User: The target is an ANTAR domain-containing protein from Mycolicibacterium iranicum: MYSVSHPDPLVRRNIDIAIGIIVGRRRCSEDQAFREIASVAHKTGCPLGETADALIAFARVDQPHARCADRTWADLF
The starting binder is an antibody Fv: VH: QVQLQQPGTDLVKPGASVKLSCKASGYTFTDFAMHWVKQRPGQGLEWIGNIEPFFAFVNQNEKFKNKATLTVDKSSSTAYMHLSSLTSEDSAVYYCAIPYYKTVYWGQGTTLTVSS VL: DIVMTQSQKFMSTSVGDRVSVTCKASQNVRKFVAWYQQKPGQSPKALIYSATSRSSGVPDRFTGSGSGTDFTLTISDVQSEDLTEYFCEQLDELPDTFGGGTKLEIK

Predicted structure:
Amino acid sequence: MYSVSHPDPLVRRNIDIAIGIIVGRRRCSEDQAFREIASVAHKTGCPLGETADALIAFARVDQPHARCADRTWADLF
Amino acid sequence: QVQLQQPGTDLVKPGASVKLSCKASGYTFTDFAMHWVKQRPGQGLEWIGNIEPFFAFVNQNEKFKNKATLTVDKSSSTAYMHLSSLTSEDSAVYYCAIPYYKTVYWGQGTTLTVSS
Amino acid sequence: DIVMTQSQKFMSTSVGDRVSVTCKASQNVRKFVAWYQQKPGQSPKALIYSATSRSSGVPDRFTGSGSGTDFTLTISDVQSEDLTEYFCEQLDELPDTFGGGTKLEIK
Repeated sequence: MYSVSHPDPLVRRNIDIAIGIIVGRRRCSEDQAFREIASVAHKTGCPLGETADALIAFARVDQPHARCADRTWADLF
Repeated sequence: QVQLQQPGTDLVKPGASVKLSCKASGYTFTDFAMHWVKQRPGQGLEWIGNIEPFFAFVNQNEKFKNKATLTVDKSSSTAYMHLSSLTSEDSAVYYCAIPYYKTVYWGQGTTLTVSS
Repeated sequence: DIVMTQSQKFMSTSVGDRVSVTCKASQNVRKFVAWYQQKPGQSPKALIYSATSRSSGVPDRFTGSGSGTDFTLTISDVQSEDLTEYFCEQLDELPDTFGGGTKLEIK
């Protein structure tokens, strides 16, 4: 079932962190949190991993970022 | 270099099922959701749903919840849409598409004809 | 579901003209609107994303404007290859929905 090589360990970790941020803020399920990440990726055309990274950066600092999806997260959170 | 490869046509009988494929290349398959869109001849476009391949996570238009099932095979970078209980209303061109940064790549479409 | 209305199904124009195709959303969709071109027998081609941003490789004569509920695709200096069909799409709220299309025809 699982990939033998775990080809995206950092991507997986960052998606899980982003899920946790949304769960904490929205008080929602992990599935609902992932749907929000996927929704932002859909709206922006950004890769899933970059979308998660943008949320993590937004949540940690209030400085401007030039990452894909940064403005979309700012508008939605 | 992003390409989405779909079979051109499929002919099926009413009541049958069909599994449409969309083979992706030129990008990391698990980075982008695969979308499915229906277009009846001379009609507009209808969004069927999408699938995020990383976790095989599906968002589906409620209109198609009992019609279409979306899956992926990560090892072959291929997305599938299974259509069940086919009727003439299912005769259409079915596209797969990837929103990819500043553009959208579309497959060439599969023309499905449901006819006795 | 959000309804996207393209009120004119057909528009007549001439090569060299400026033409505007409109799209109205049934509720505020912010800037999450895309525009597509579709030639007969072909798949759609992306023109505009986020209401105003030109997609990669799209000529400068295509511009998008609007936000909220009213959106416009403007084609300046219409070329013969532009005489085809255009659709808007909202992606603010699932399910995504498309306008009914506007066909540009030779006058």
What is the site like?

Model: It is mostly helical. Target I15, F34 and L48 offer hydrophobic surface, flanked by R12 and R35, while target H42 and K43 lead into a loop containing G45 and P47. Every structure and binding effect here is computed, not measured. Binder residues are marked heavy or light, and numbering is sequential along each chain.

User: Is binding better after heavy P99G/light D96L, or not?

Model: Not. It's predicted to be far worse. In the baseline, the best design so far, light D96 hydrogen-bonds to target H42, and heavy P99 grazes target H42 and G45. Leucine cannot make that bond, a plausible cost, but the variant cannot be placed reliably.

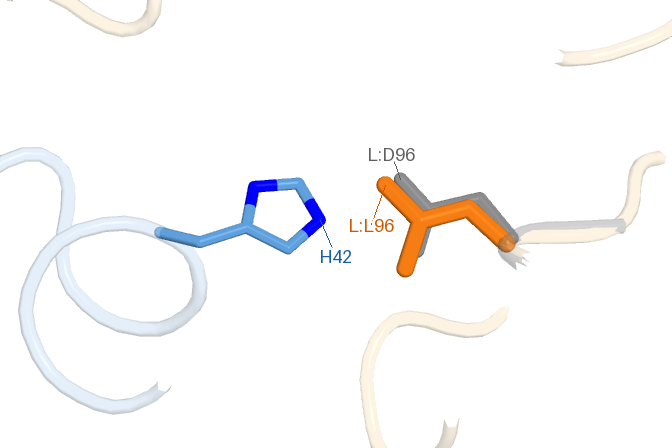
Light D96L near target H42, overlaid on the earlier pose, with the old side chain gray, the new orange and the target blue. The close-ups each come from a single predicted structure, whose polar contacts are dashed; a bond that most other predictions lack is treated as absent in the text.

User: Does heavy D31N/F54W bind more tightly than the baseline?

Model: No, less tightly, by prediction. Heavy D31 meets target P47 and L48, while heavy F54 nestles against target V11, R12, I15 and L48. Tryptophan may be too bulky there, though the new pose is uncertain.

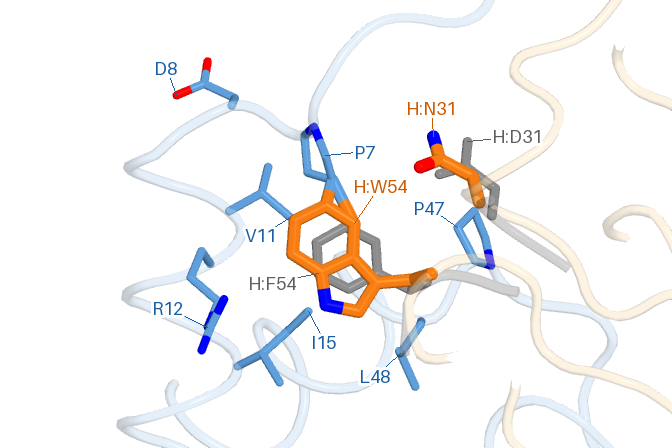
Heavy D31N/F54W with target V11, R12, I15, P47 and L48.

User: Is heavy F32M/F57W expected to increase affinity?

Model: No; a decrease is expected. Heavy F32 rests on target P47, and heavy F57 on target F34 and R35. Both replacements stay hydrophobic but change shape; without a trustworthy pose, neither can be singled out.

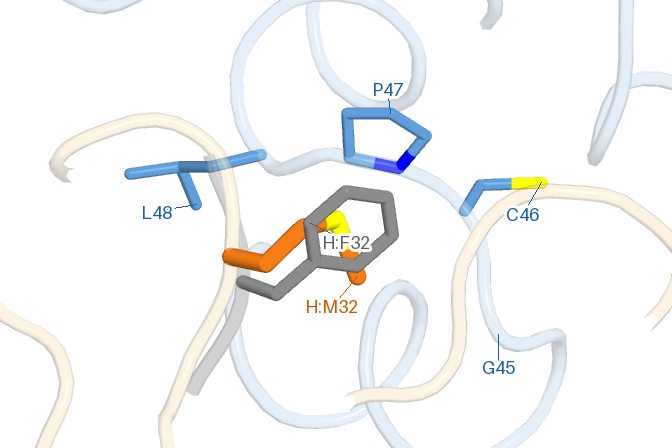
Heavy F32M beside target G45 through L48.

User: Which direction does binding move with heavy F57E/light F32Q?

Model: Sharply downward in the prediction. Polar side chains replace the rings lying against target F34, R35 and K43. Lost packing is a likely cause, although no dependable structure emerges.

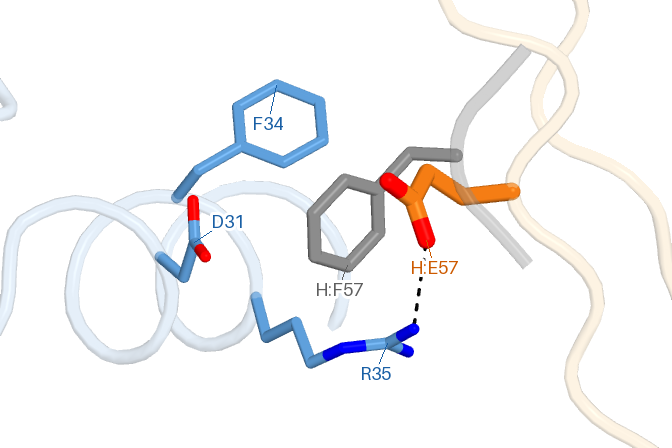
Heavy F57E with target D31, F34 and R35.

User: Is binding better after heavy F54L/light R30V?

Model: Better, yes, as modelled, and both edits enter the baseline. Heavy L54 keeps target L48 and trades V11, R12 and I15 for P7. Light V30 makes no lasting contact, but removes a positive charge near target K43, probably easing repulsion. Light Y49 gains contacts with target H42, T44 and G45, while light D92 loses a backbone hydrogen bond to target K43.

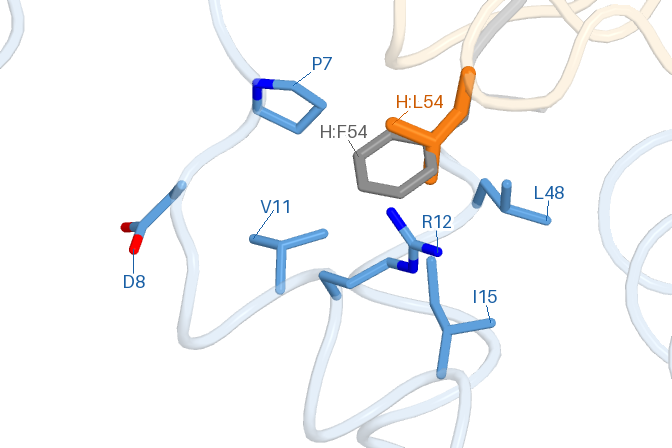
Heavy F54L among target P7, V11, R12, I15 and L48.

User: Does heavy H35R/P99N bind more tightly than this baseline?

Model: Yes, more tightly, by prediction, so both edits carry forward. Heavy R35 lies against target H42, as the histidine does. Where proline only brushes the target, heavy N99 hydrogen-bonds to both the backbone and side chain of target H42. Its amide may suit this polar spot, but the step doesn't separate the edits.

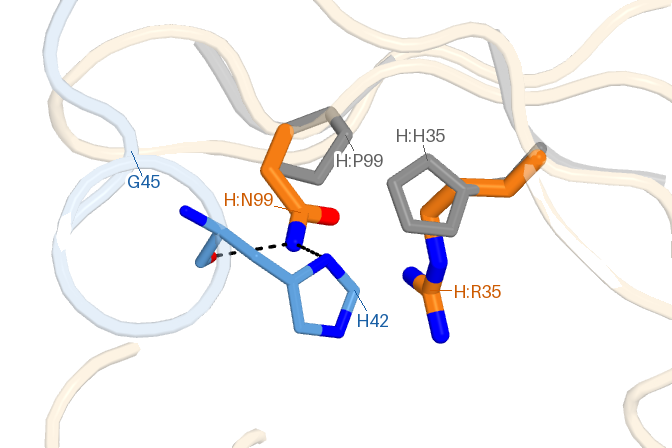
Heavy H35R/P99N with target H42 and G45.

User: Should heavy F32H/Y100T increase affinity?

Model: No; a large decrease is expected. Heavy H32 still meets target P47, and heavy T100, like the tyrosine, skims target G45. However, heavy Y101 loses its packing against target P47 and its hydrogen bond to target E50, suggesting that the replaced rings help position it.

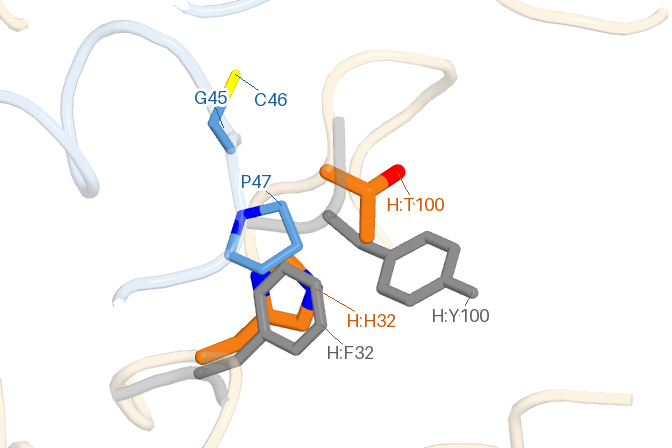
Heavy F32H/Y100T beside target G45, C46 and P47.

User: Which way does binding move with heavy F32Y/V58I?

Model: Nowhere; the prediction stays about flat, and the baseline stands. Tyrosine preserves the ring against target P47, and heavy position 58 gives up only a marginal touch on target R35.

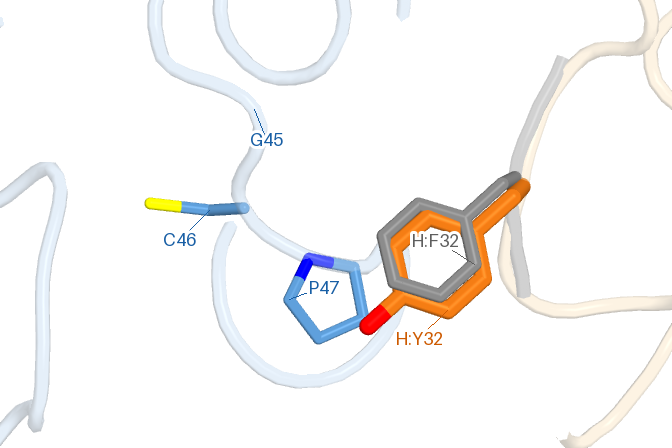
Heavy F32Y beside target G45, C46 and P47.

User: Is binding better after heavy D31S/F55L, or not?

Model: Not better; predicted binding is essentially unchanged, so neither edit stays. Heavy S31 loses target P47 but keeps the backbone bond to target L48, which needs no particular side chain. Heavy L55 retains target F34 while releasing R12 and I15. Heavy E52 shifts from target A38 to L48, perhaps compensating.

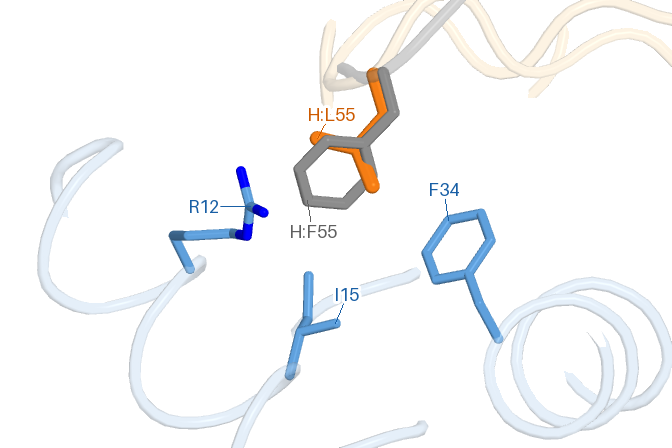
Heavy F55L with target R12, I15 and F34.

User: Does heavy F32Y/light D96L bind more tightly?

Model: No, far less tightly, by prediction, and its pose is unresolved. Heavy F32Y is tolerated at target P47 in an earlier step, whereas both variants with light D96L fare badly. That points to losing the aspartate's hydrogen bond with target H42.

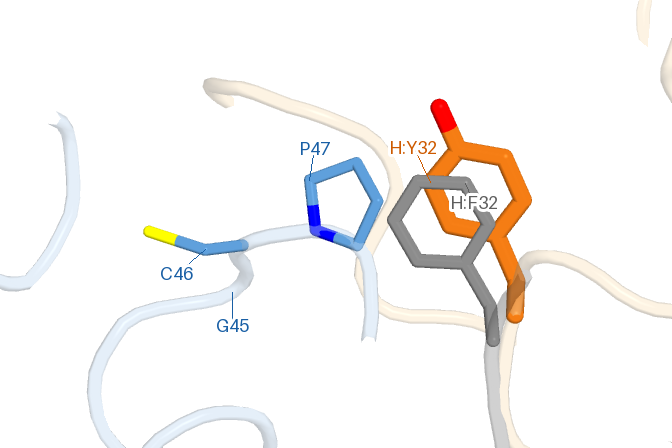
Heavy F32Y overlaid on the earlier pose, near target G45, C46 and P47.

User: Is heavy E52I/F55Y expected to raise affinity?

Model: Yes, an increase is expected, and both join the baseline. Heavy position 52 moves from target A38 to F34, plausibly a good partner for nonpolar isoleucine. Heavy Y55 keeps target R12, I15 and F34 and adds L48. Heavy L54 also leaves target P7 for D8 and R12, making a backbone hydrogen bond with the latter. Either edit could drive the gain.

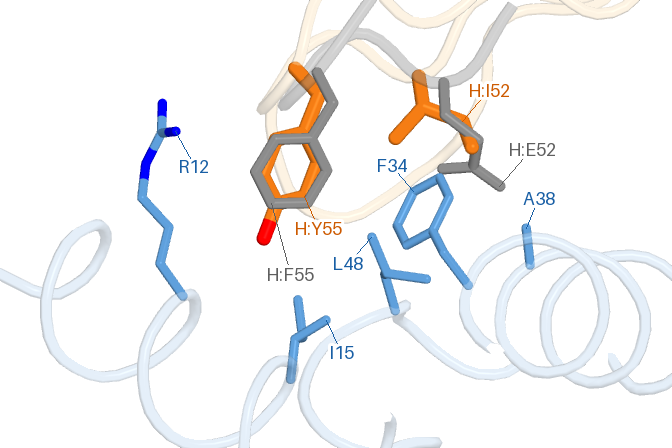
Heavy E52I/F55Y with target R12, I15, F34, A38 and L48.

User: Where does binding go with heavy K102G/light V30K?

Model: It stays about flat in the prediction, leaving the baseline in place. Neither original residue has a steady contact. Heavy G102 gains a backbone bond to target T44, but light K30 puts positive charge near target K43, and heavy N99 and light Y49 lose hydrogen bonds. These effects may cancel.

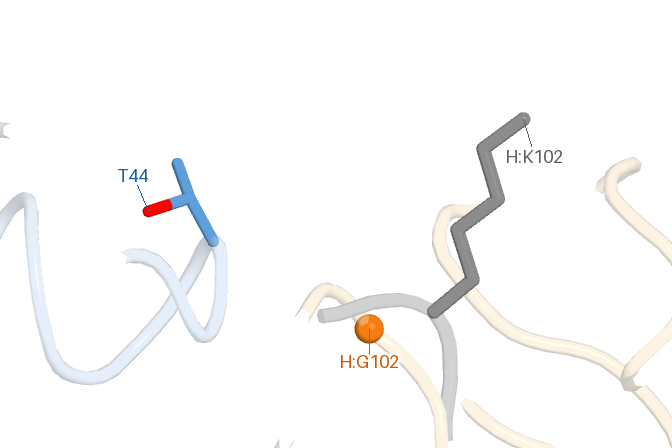
Heavy K102G beside target T44.

User: Is binding better after heavy Y55F/F57Y?

Model: Not better; about the same as modelled, and neither is kept. Heavy F55 holds target I15 and F34 but loses R12 and L48. Heavy Y57 preserves the packing against target F34 and R35 and adds a hydrogen bond to target D31, possibly offsetting that loss.

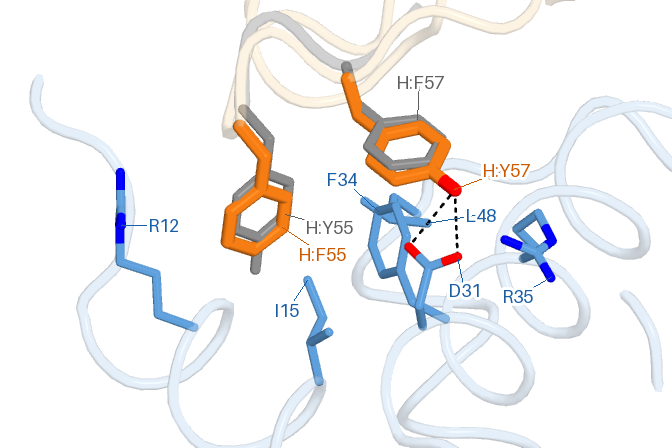
Heavy Y55F/F57Y with target R12, I15, D31, F34, R35 and L48.

User: Does heavy V104T/light S55H bind more tightly than the baseline?

Model: No, less tightly, as computed. Neither position steadily touches the target before or after. Yet heavy Y101 loses target C68, and light Y49 loses its bonds to the backbone of target H42 and K43, suggesting an indirect disturbance.

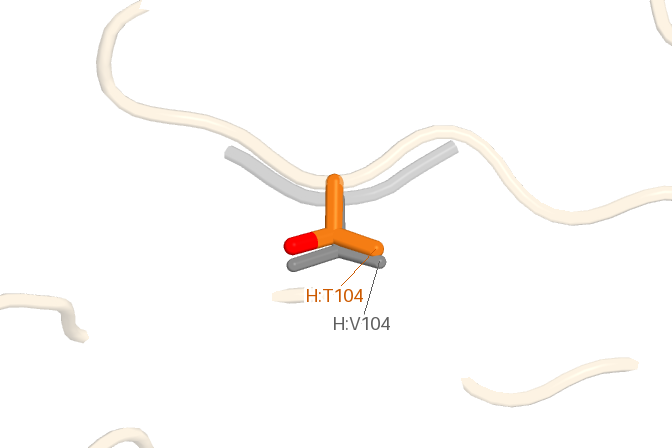
Heavy V104T, with no target residue close enough to draw.

User: Should light V30K/S55H increase affinity?

Model: No; a decrease is expected. Again, neither old nor new residues hold a target contact, and the same heavy Y101 and light Y49 contacts vanish. The shared edit, light S55H, is the likely cause, perhaps through crowding.

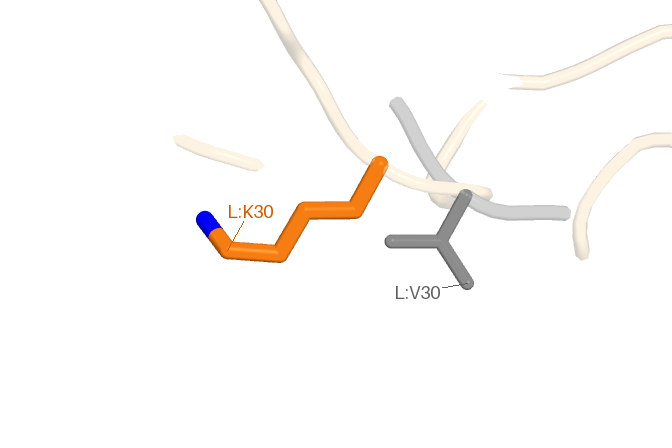
Light V30K, with no target residue close enough to draw.

User: Which direction does binding move with heavy F32I/N59E?

Model: Nowhere much, by prediction, so the baseline holds. Heavy I32 still covers target P47, heavy E59 turns a hydrogen bond with target R35 into a salt bridge, and heavy D31 gains a bond to the backbone of target G49. The contacts don't explain why no benefit follows.

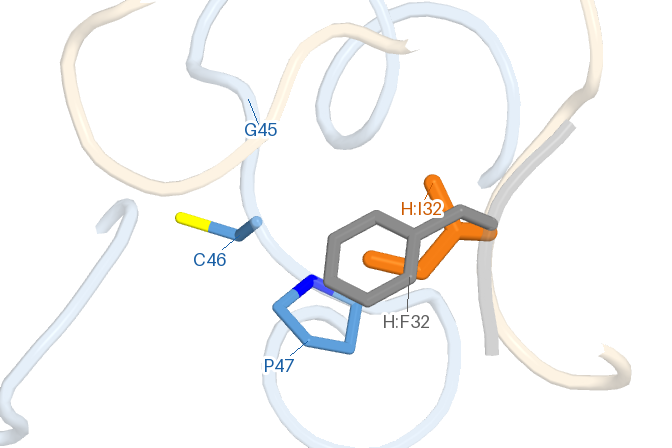
Heavy F32I beside target G45, C46 and P47.

User: Is binding better after heavy R35H/Y55F, or not?

Model: Not. It's predicted to be far worse. Both positions keep their target partners, although heavy L54 slips from target D8 and R12 back to P7. Since heavy Y55F is tolerated alongside heavy F57Y, suspicion falls on losing the arginine, but its contact with target H42 doesn't reveal why.

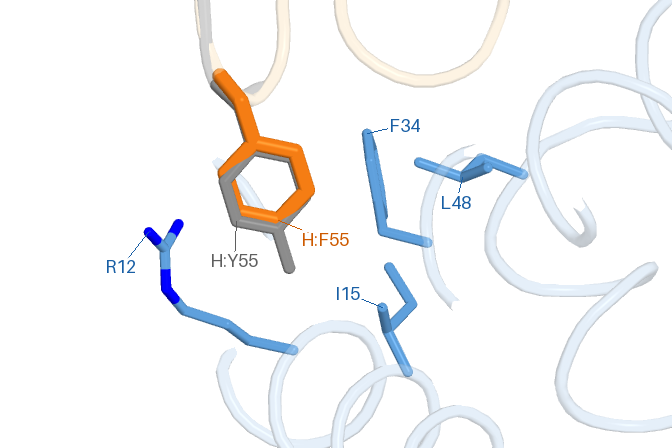
Heavy Y55F with target R12, I15, F34 and L48.

User: Does heavy R35Y/light D92S bind more tightly?

Model: No, far less tightly, as modelled. Heavy Y35 scarcely reaches target H42, and light S92 forfeits the baseline's salt bridge to target K43. Heavy N99 and light Y49 each lose a bond to target H42 too. Both edits may weaken this polar network.

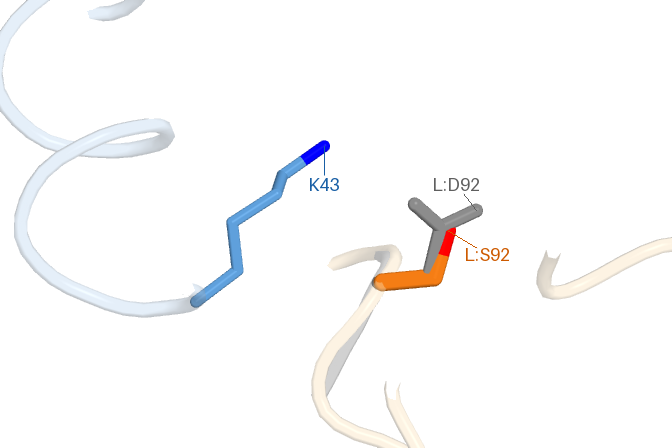
Light D92S beside target K43.

User: Which design is best overall?

Model: The one with heavy H35R/E52I/F54L/F55Y/P99N and light R30V: VH: QVQLQQPGTDLVKPGASVKLSCKASGYTFTDFAMRWVKQRPGQGLEWIGNIIPLYAFVNQNEKFKNKATLTVDKSSSTAYMHLSSLTSEDSAVYYCAINYYKTVYWGQGTTLTVSS VL: DIVMTQSQKFMSTSVGDRVSVTCKASQNVVKFVAWYQQKPGQSPKALIYSATSRSSGVPDRFTGSGSGTDFTLTISDVQSEDLTEYFCEQLDELPDTFGGGTKLEIK
Its predicted binding is far better than the starting design's, with moderate confidence in the interface.

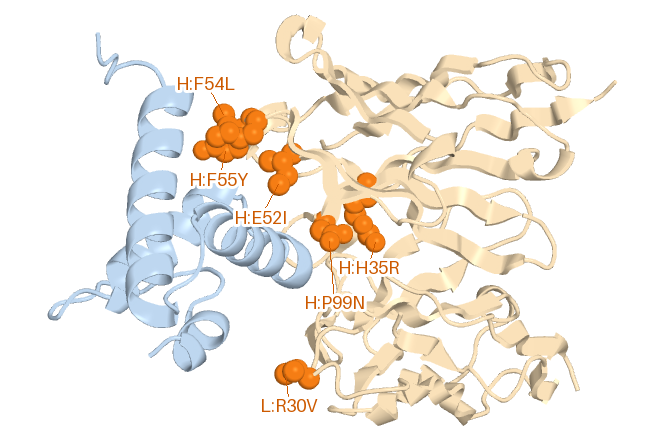
The whole final complex, with the target pale blue, the binder pale orange and side chains that differ from the start as orange spheres.

User: What does this target want from a binder?

Model: The predictions favor a polar network around target H42 and K43: arginine at heavy 35, asparagine at heavy 99, aspartates at light 92 and 96, and light Y49 reaching the target backbone. They favor heavy I52, L54, Y55 and F57 across the surface around target R12, I15 and F34. At the target's P47 loop, they favor heavy Y101 and hydrophobic packing from heavy 32, where phenylalanine, tyrosine and isoleucine all appear acceptable.

Because the edits come in pairs, individual preferences remain inferences. The predictions argue against replacing heavy R35 or those light aspartates, and against tryptophan at heavy 54 or 57, histidine at light 55, and small or polar substitutes for the rings at heavy 57, heavy 100 and light 32. They lean toward a neutral residue at light 30, and toward new hydrogen bonds only where the existing network survives.